Substitutions in a nanobody designed against a MarR-type protein

The target was an HTH marR-type domain-containing protein from Sphingomonadaceae.

Target sequence: MAAADALAPKLGRLQRMTEAAIRDAGDSGLTADEVAARLKMDRWSVQPRTSELRRKGIIRDSGQRRPNITGKAAIVWIAAPAEQPAS

Starting nanobody, numbered sequentially and not by an antibody scheme: EVQLVESGGGVVQPGGSLRLSCAASGSTSDILTMAWYRQAPGKQRELVALIRVNGLSSSADSVKGRFTISRVNAKDTVYLQMNSLRPEDTALYYCYMLQFSRGRVIEYWGQGTLVTVSS

This is the structural model for those sequences.
């Protein structure tokens, strides 16, 4: 949805880039920090995208954890199984 | 296809300093993270410090202010500067690398270098 006007197209692209990075990592998955590092972006640009993608059912918690930049265990995200019957 | 080789460990008195180094060789493109872990006898391996490919770094709370990780991009070498060493820092220190290669995330571990802090 483009309600946030000037930011909405950029956030949609960032969400797609985040999804693609996670899919490319296969079953190994990526944390938000690792996505940010791979995309050469800061963590704060990527973290909300993982929450959005999780809510959409596009990514899921792998059950694995790896440390984020603060040293705390972070969710390792993986792509969710295809779930769209209309596609 | 990446090898990690640590060096710089040794015996040091409390309050002393050491600098560990870890050289990565082989196919070292697309490194996501390099880090140092340590394992004391009878304890679980724990993260000590990490550095991301974008230069952001951190140290564990137990060593914050005393240990600093740094990286030399030209040689894919990571260092751990260890100051104000304490007996509880005695451990086998491992270099770690997380790499994105061929659509996978791959973890590499070094063999370890021993640090002994004794009075």
């Amino acid at each position: 949805m483009a309600a946030a006007d000037a930011l909405a197209p950029k956030l949609g692209r960032l969400q797609r880039m985040t999804e693609a990075a996670i899919r490319d990592a296969g079953d190994s998955g990526l944390t938000a920090d690792e996505v940010a590092a791979r995309l050469k972006m800061d963590r704060w640009s990527v973290q909300p995208r993982t929450s959005e993608l999780r809510r959409k059912g596009i990514i899921r918690d792998s059950g694995q954890r790896r440390p984020n930049i603060t040293g705390k265990a972070a969710i390792v995200w993986i792509a969710a199984p295809a779930e769209q019957p209309a596609s | 296809e990446v090898q990690l080789v640590e060096s710089g460990g040794g015996v040091v008195q409390p309050g002393g300093s050491l600098r560990l180094s870890c050289a990565a060789s082989g196919s070292t493109s697309d490194i996501l993270t390099m880090a140092w872990y340590r394992q004391a006898p009878g304890k679980q391996r724990e993260l000590v410090a990490l550095i991301r490919v974008n230069g952001l770094s951190s140290s564990a709370d137990s060593v914050k202010g005393r240990f600093t990780i740094s990286r030399v991009n030209a040689k894919d070498t990571v260092y751990l500067q260890m100051n104000s060493l304490r007996p509880e820092d005695t451990a086998l220190y491992y270099c770690y690398m997380l790499q994105f290669s061929r659509g996978r995330v791959i973890e590499y571990w070094g063999q370890g270098t021993l640090v002994t802090v004794s009075s």

Nothing was measured at the bench; every structure and every effect on binding was a model's prediction.

The first trial, p.Arg52Tyr/p.Leu56Ala in CDR2, made the nanobody more likely to bind, by the model, and became the working design. Binder Arg52 had formed a salt bridge with target Asp33 and a hydrogen bond to the backbone of target Pro67. Tyrosine instead lay against target Asp33, Ala37 and Ile69 and hydrogen-bonded to the Ile69 backbone. Shortening binder Leu56 largely gave up its contact with that isoleucine, while binder Ser58 gained packing there. The broad aromatic ring may have been worth more than the charge pair, but neither substitution was tested alone.

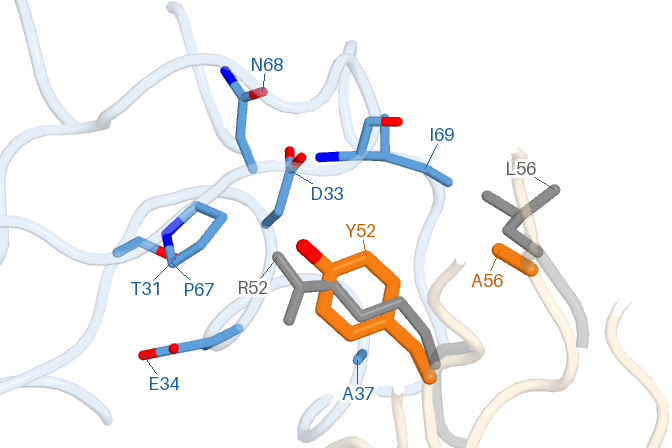
The p.Arg52Tyr/p.Leu56Ala substitutions near target Asp33, Ala37, Pro67 and Ile69, with old side chains gray, new ones orange and target residues blue. In every panel, a dashed line is a polar contact in that particular model; a bond that most other predictions lack is treated as absent in the text.

Trial 2 introduced p.Ser58Lys/p.Val105Phe, which the model judged far less likely to bind. Binder Ser58 had hydrogen-bonded to the backbone of target Ile69, and Val105, in CDR3, had rested against target Ser28 and bonded to it through its own backbone. The variant could not be placed reliably, so its contacts were unknown. Either larger side chain could have crowded its site.

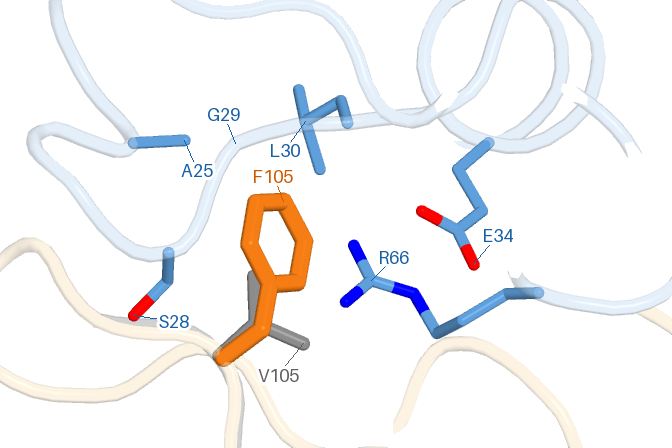
The p.Val105Phe substitution near target Ser28 and Leu30, with the variant laid onto the earlier design's pose.

With p.Tyr52Lys/p.Ser58Lys, trial 3 was predicted to be far less likely to bind than the working design. Both replaced residues had held target Ile69 through packing and hydrogen bonds to its backbone, and again no trustworthy arrangement emerged. Flexible, charged lysines may have been poor replacements for that close fit. Lys58 was common to this trial and the previous one, which made it a suspect without proving it responsible.

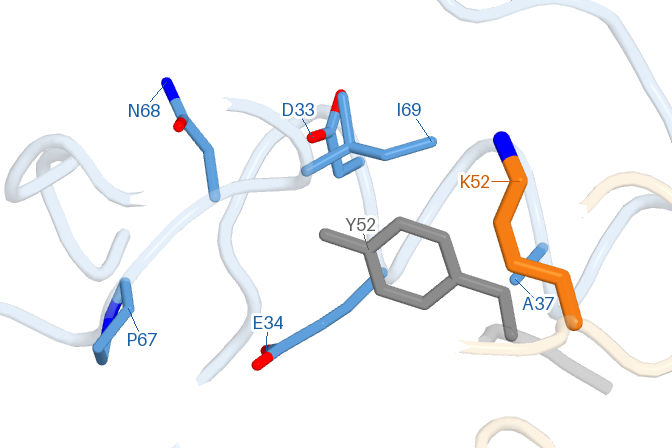
The p.Tyr52Lys substitution beside target Asp33, Glu34, Ala37 and Ile69.

Trial 4 changed CDR3 with p.Gly103Pro/p.Val105Ala. The result was more likely to bind, according to the model, and became the working design. Binder Gly103 had only grazed the target, whereas Pro103 made a hydrogen bond between its backbone and that of target Gly26. Binder Ala105 kept the bond to target Ser28 and traded packing there for a main-chain bond with target Ala25. Nearby, binder Phe100 gained contact with target Ala21 and Leu30, and binder Arg102 with target Asp24. Proline restricts backbone motion and may have steadied the loop, though this trial alone could not divide the credit.

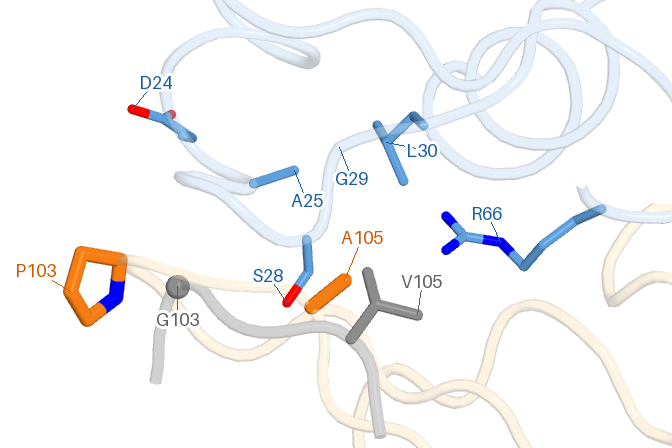
The p.Gly103Pro/p.Val105Ala substitutions near target Asp24, Ala25, Ser28 and Leu30.

In trial 5, p.Phe100Tyr/p.Arg104Val left the nanobody about as likely to bind in the model, and was not kept. Binder Tyr100 preserved the ring's contacts with target Ala21, Asp24, Ala25, Leu30 and Arg38 and added a hydrogen bond to the Ala21 backbone. Binder Val104 retained a main-chain bond with target Asp24 but lost arginine's bond to target Ser28. The substitutions may each have been neutral, or a gain may have offset a loss.

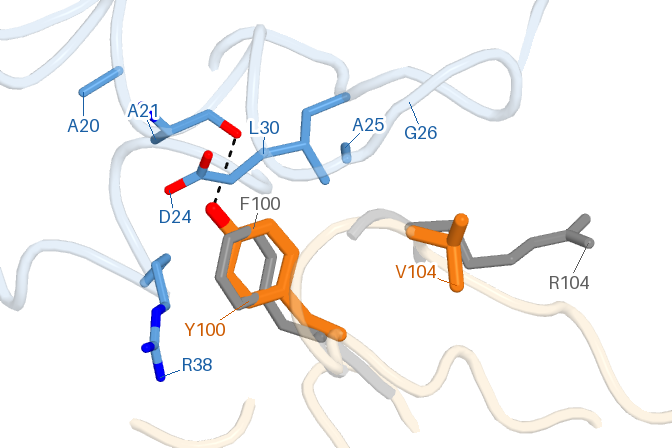
The p.Phe100Tyr/p.Arg104Val substitutions near target Ala21, Asp24, Ala25 and Arg38.

Trial 6 tested p.Leu50Arg in CDR2, and the model found it far less likely to bind. Leucine had made a hydrophobic contact with target Ile69. Arginine formed a salt bridge with target Glu34 and a hydrogen bond to the backbone of target Pro67, but also brought its positive charge close to target Arg66. Repulsion, lost packing and the cost of removing water from a charged group probably outweighed the new bonds.

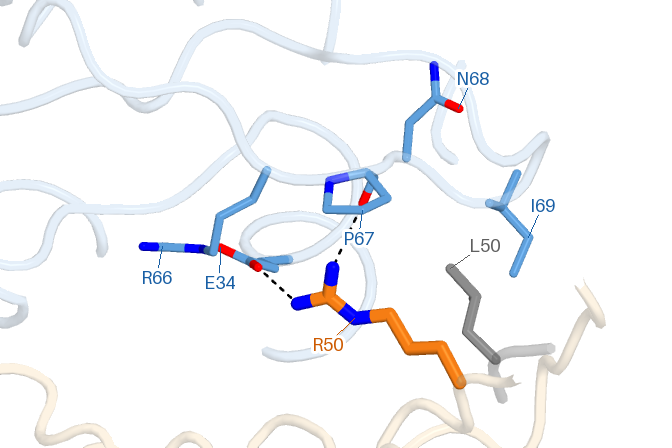
The p.Leu50Arg substitution among target Glu34, Arg66, Pro67 and Ile69.

The single substitution p.Phe100Leu, in trial 7, made the design less likely to bind, by the model. Leucine still reached target Ala25 and Arg38, but no longer Ala21, Asp24 or Leu30. Binder Arg102 also lost its packing against target Asp24, and binder Arg104 its main-chain bond to that residue. Being hydrophobic was apparently not enough here: a wide, flat ring seemed to span the patch and support the neighboring loop.

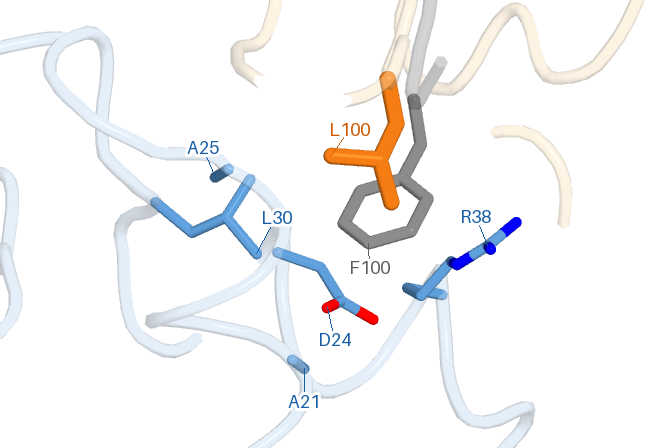
The p.Phe100Leu substitution facing target Ala21, Asp24, Ala25, Leu30 and Arg38.

Trial 8 restored a starting residue with p.Ala105Val. The model rated this more likely to bind, and it became the working design. Valine kept the backbone hydrogen bond to target Ser28 and regained packing against it. That fuller fit apparently outweighed losing the main-chain bond with target Ala25 and the contact of binder Phe100 with target Ala21. It also clarified trial 4: the design now differed from that of trial 1 only by Pro103, so the predicted gain over that design belonged to the proline.

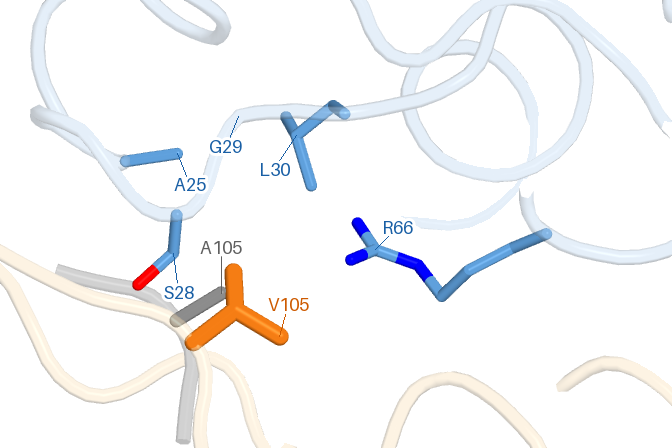
The p.Ala105Val substitution beside target Ala25, Ser28 and Leu30.

Trial 9, p.Val53Ile/p.Pro103His, came out less likely to bind in the prediction. Ile53, in CDR2, touched target Ala37 as valine had. Binder His103 hydrogen-bonded to target Asp24, but the main-chain bond with target Gly26 disappeared. Binder Arg102 also lost its packing and salt bridge with target Asp24, and binder Phe100 lost target Leu30. These changes pointed toward the missing proline, although isoleucine could have contributed.

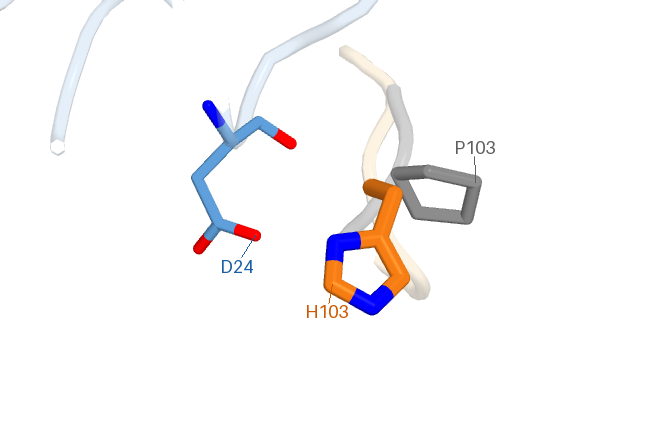
The p.Pro103His substitution next to target Asp24.

For p.Ser57Leu/p.Pro103Leu in trial 10, the model's verdict was less likely to bind. Binder position 57, in CDR2, only brushed target Ile69 with either side chain. Binder Leu103 made a main-chain bond with target Asp24 in place of Gly26, and binder Arg102 again let go of Asp24. Exchanging one backbone bond for another seemed not to preserve the loop's fit.

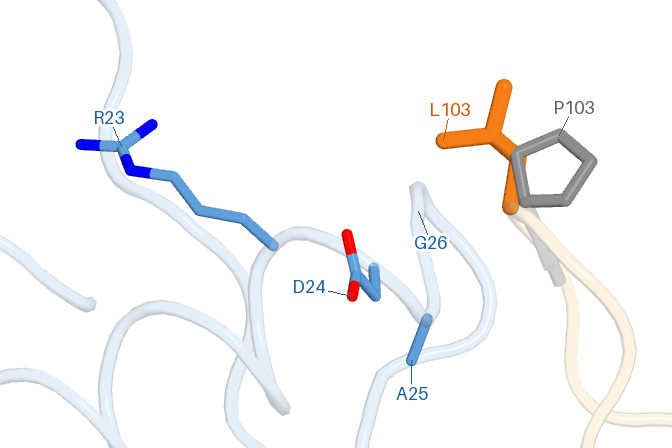
The p.Pro103Leu substitution near target Arg23, Asp24, Ala25 and Gly26.

Trial 11 made p.Pro103Arg alone, leaving the nanobody less likely to bind, by the model. Arginine merely skimmed the target from Arg23 to Gly26, making no salt bridge with Asp24. The bond to target Gly26 was lost, along with the contacts of binder Arg102 with target Asp24 and binder Phe100 with target Leu30. Gains at binder Tyr52 and Leu98 did not compensate. With no second substitution involved, this strengthened the inference that proline organized its neighbors.

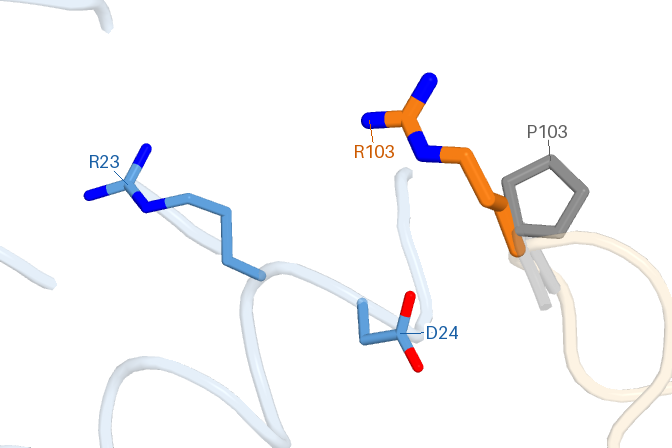
The p.Pro103Arg substitution beside target Arg23 and Asp24.

After p.Pro103Gly/p.Val105Thr in trial 12, the design was predicted to be far less likely to bind. Glycine made only glancing contact, and binder Arg102 once more lost target Asp24. Threonine resembles valine in shape but carries a hydroxyl in place of a methyl group; it kept the backbone bond to target Ser28 without the packing. A looser loop and a more polar side chain may have combined to produce the large drop.

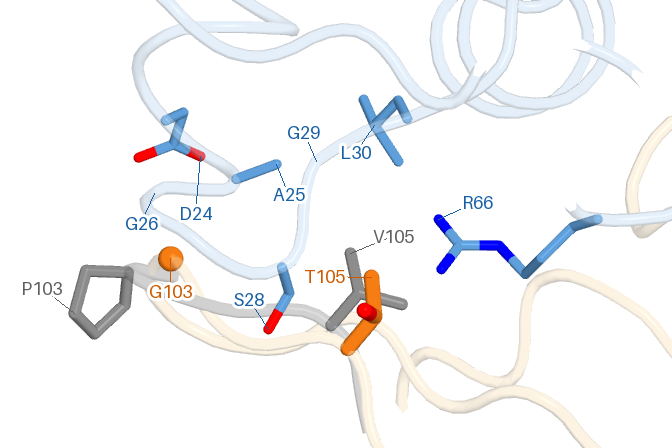
The p.Pro103Gly/p.Val105Thr substitutions near target Asp24, Gly26, Ser28 and Leu30.

Trial 13 introduced p.Val53Trp/p.Arg102Pro, which the model judged more likely to bind, making it the working design. Binder position 53 exchanged packing against target Ala37 for a hydrogen bond from its backbone to target Lys40. Binder Asn54 gained contact with target Ala36, while binder Tyr52 gained packing against target Glu34 and recovered its bond to the Ile69 backbone. Binder Pro102 stayed against target Asp24 without a salt bridge, so that charge pair was dispensable in this setting. A better seated CDR2, a stiffer CDR3 or both could explain the gain.

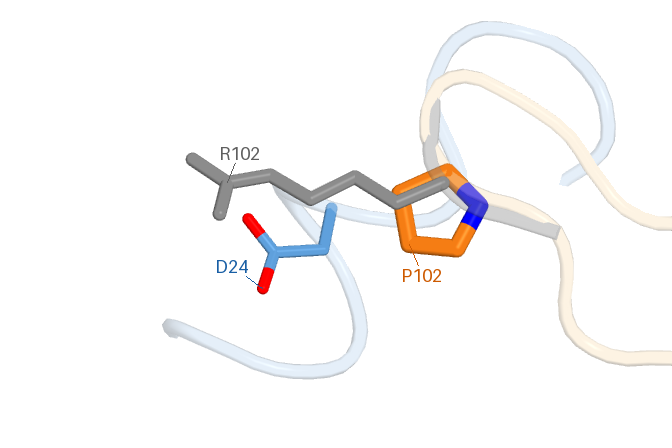
The p.Arg102Pro substitution next to target Asp24.

In trial 14, p.Thr33Gly/p.Ser58Asp made the nanobody far less likely to bind, according to the model. It also sat differently on the target. Position 33, in CDR1, was marginal to the interface before and after. Binder Asp58 found no stable partner, whereas serine had both touched and hydrogen-bonded to target Ile69. A carboxylate may have suited that backbone site poorly, though glycine could also have loosened CDR1.

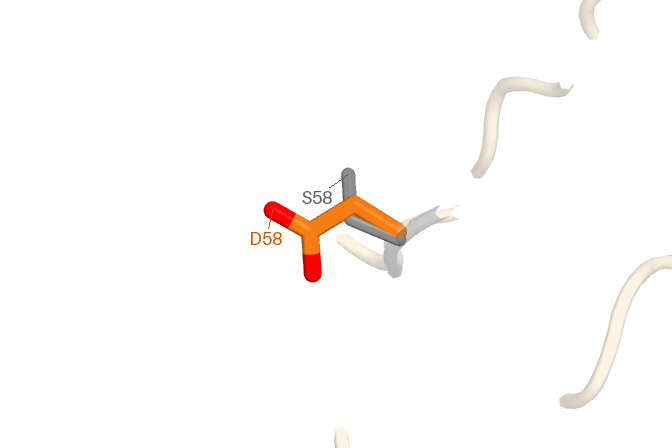
The p.Ser58Asp substitution, with the old binder laid onto the new pose and no target residue close enough to draw.

Trial 15, p.Leu50Val/p.Arg104Gln, was about as likely to bind as the working design, by the model, and was not carried forward. By then binder Leu50 only brushed the target around Ile69, as did valine. Binder position 104 lay loosely near target Asp24, Ala25 and Ser28 with either side chain. There was probably little contact to lose, and valine, unlike the earlier arginine, put no charge near target Arg66.

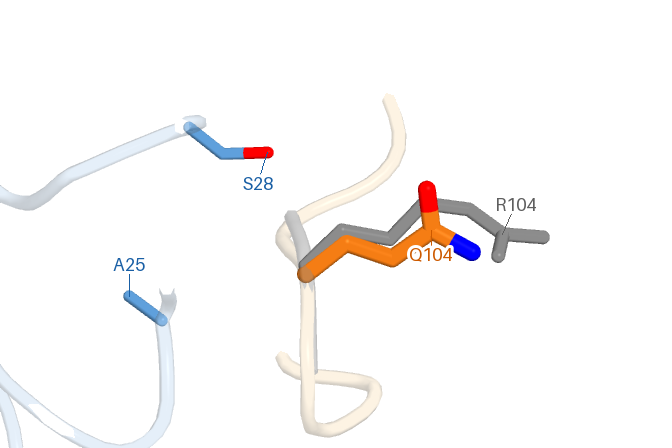
The p.Arg104Gln substitution near target Ala25 and Ser28.

With p.Phe100Leu/p.Pro102Leu, trial 16 was less likely to bind in the prediction. Binder Leu100 kept target Ala25 and Arg38 but lost Asp24 and Leu30, echoing trial 7. Binder Leu102 still rested against target Asp24, and binder Tyr52 picked up target Asn68. Losing the aromatic ring was the likelier cause, though removing a proline may have added to it.

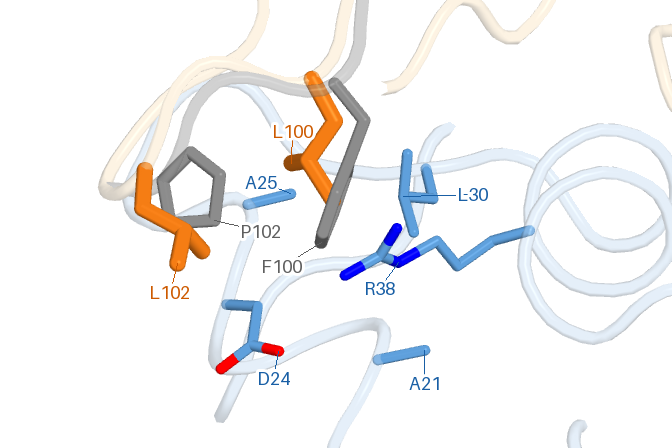
The p.Phe100Leu/p.Pro102Leu substitutions near target Asp24, Ala25, Leu30 and Arg38.

The best design overall came from trial 13 and carried p.Arg52Tyr/p.Val53Trp/p.Leu56Ala/p.Arg102Pro/p.Gly103Pro. By the model, it was far more likely to bind than the starting nanobody, and its interface was predicted with confidence.

Final sequence: EVQLVESGGGVVQPGGSLRLSCAASGSTSDILTMAWYRQAPGKQRELVALIYWNGASSSADSVKGRFTISRVNAKDTVYLQMNSLRPEDTALYYCYMLQFSPPRVIEYWGQGTLVTVSS

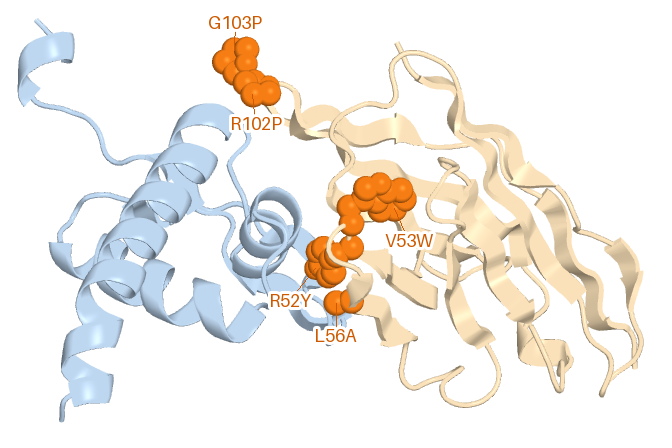
The whole final complex, with the target pale blue, the binder pale orange and side chains that differ from the start as orange spheres.

Against this target, the predictions favored aromatic packing and hydrogen bonds involving the backbone over added charge. In CDR3, they favored an aromatic ring at 100 across target Asp24, Ala25, Leu30 and Arg38, proline at 103 beside target Gly26, and valine at 105 against target Ser28. Single substitutions supported each of these choices. In CDR2, they favored tyrosine at 52, bridging the target's Asp33 to Ala37 stretch and Ile69, and a small, neutral serine at 58. Those preferences, like Trp53, Ala56 and Pro102, rested on paired substitutions. Binder Leu32, Leu47, Asn54 and Leu98 completed the interface but were never varied.

The predictions disfavored arginine at binder position 50, leucine at 100, every tested replacement of Pro103, and every variant with a charge at 58. A new salt bridge or hydrogen bond did not by itself make a design more likely to bind in the model; the surrounding fit appeared to matter more.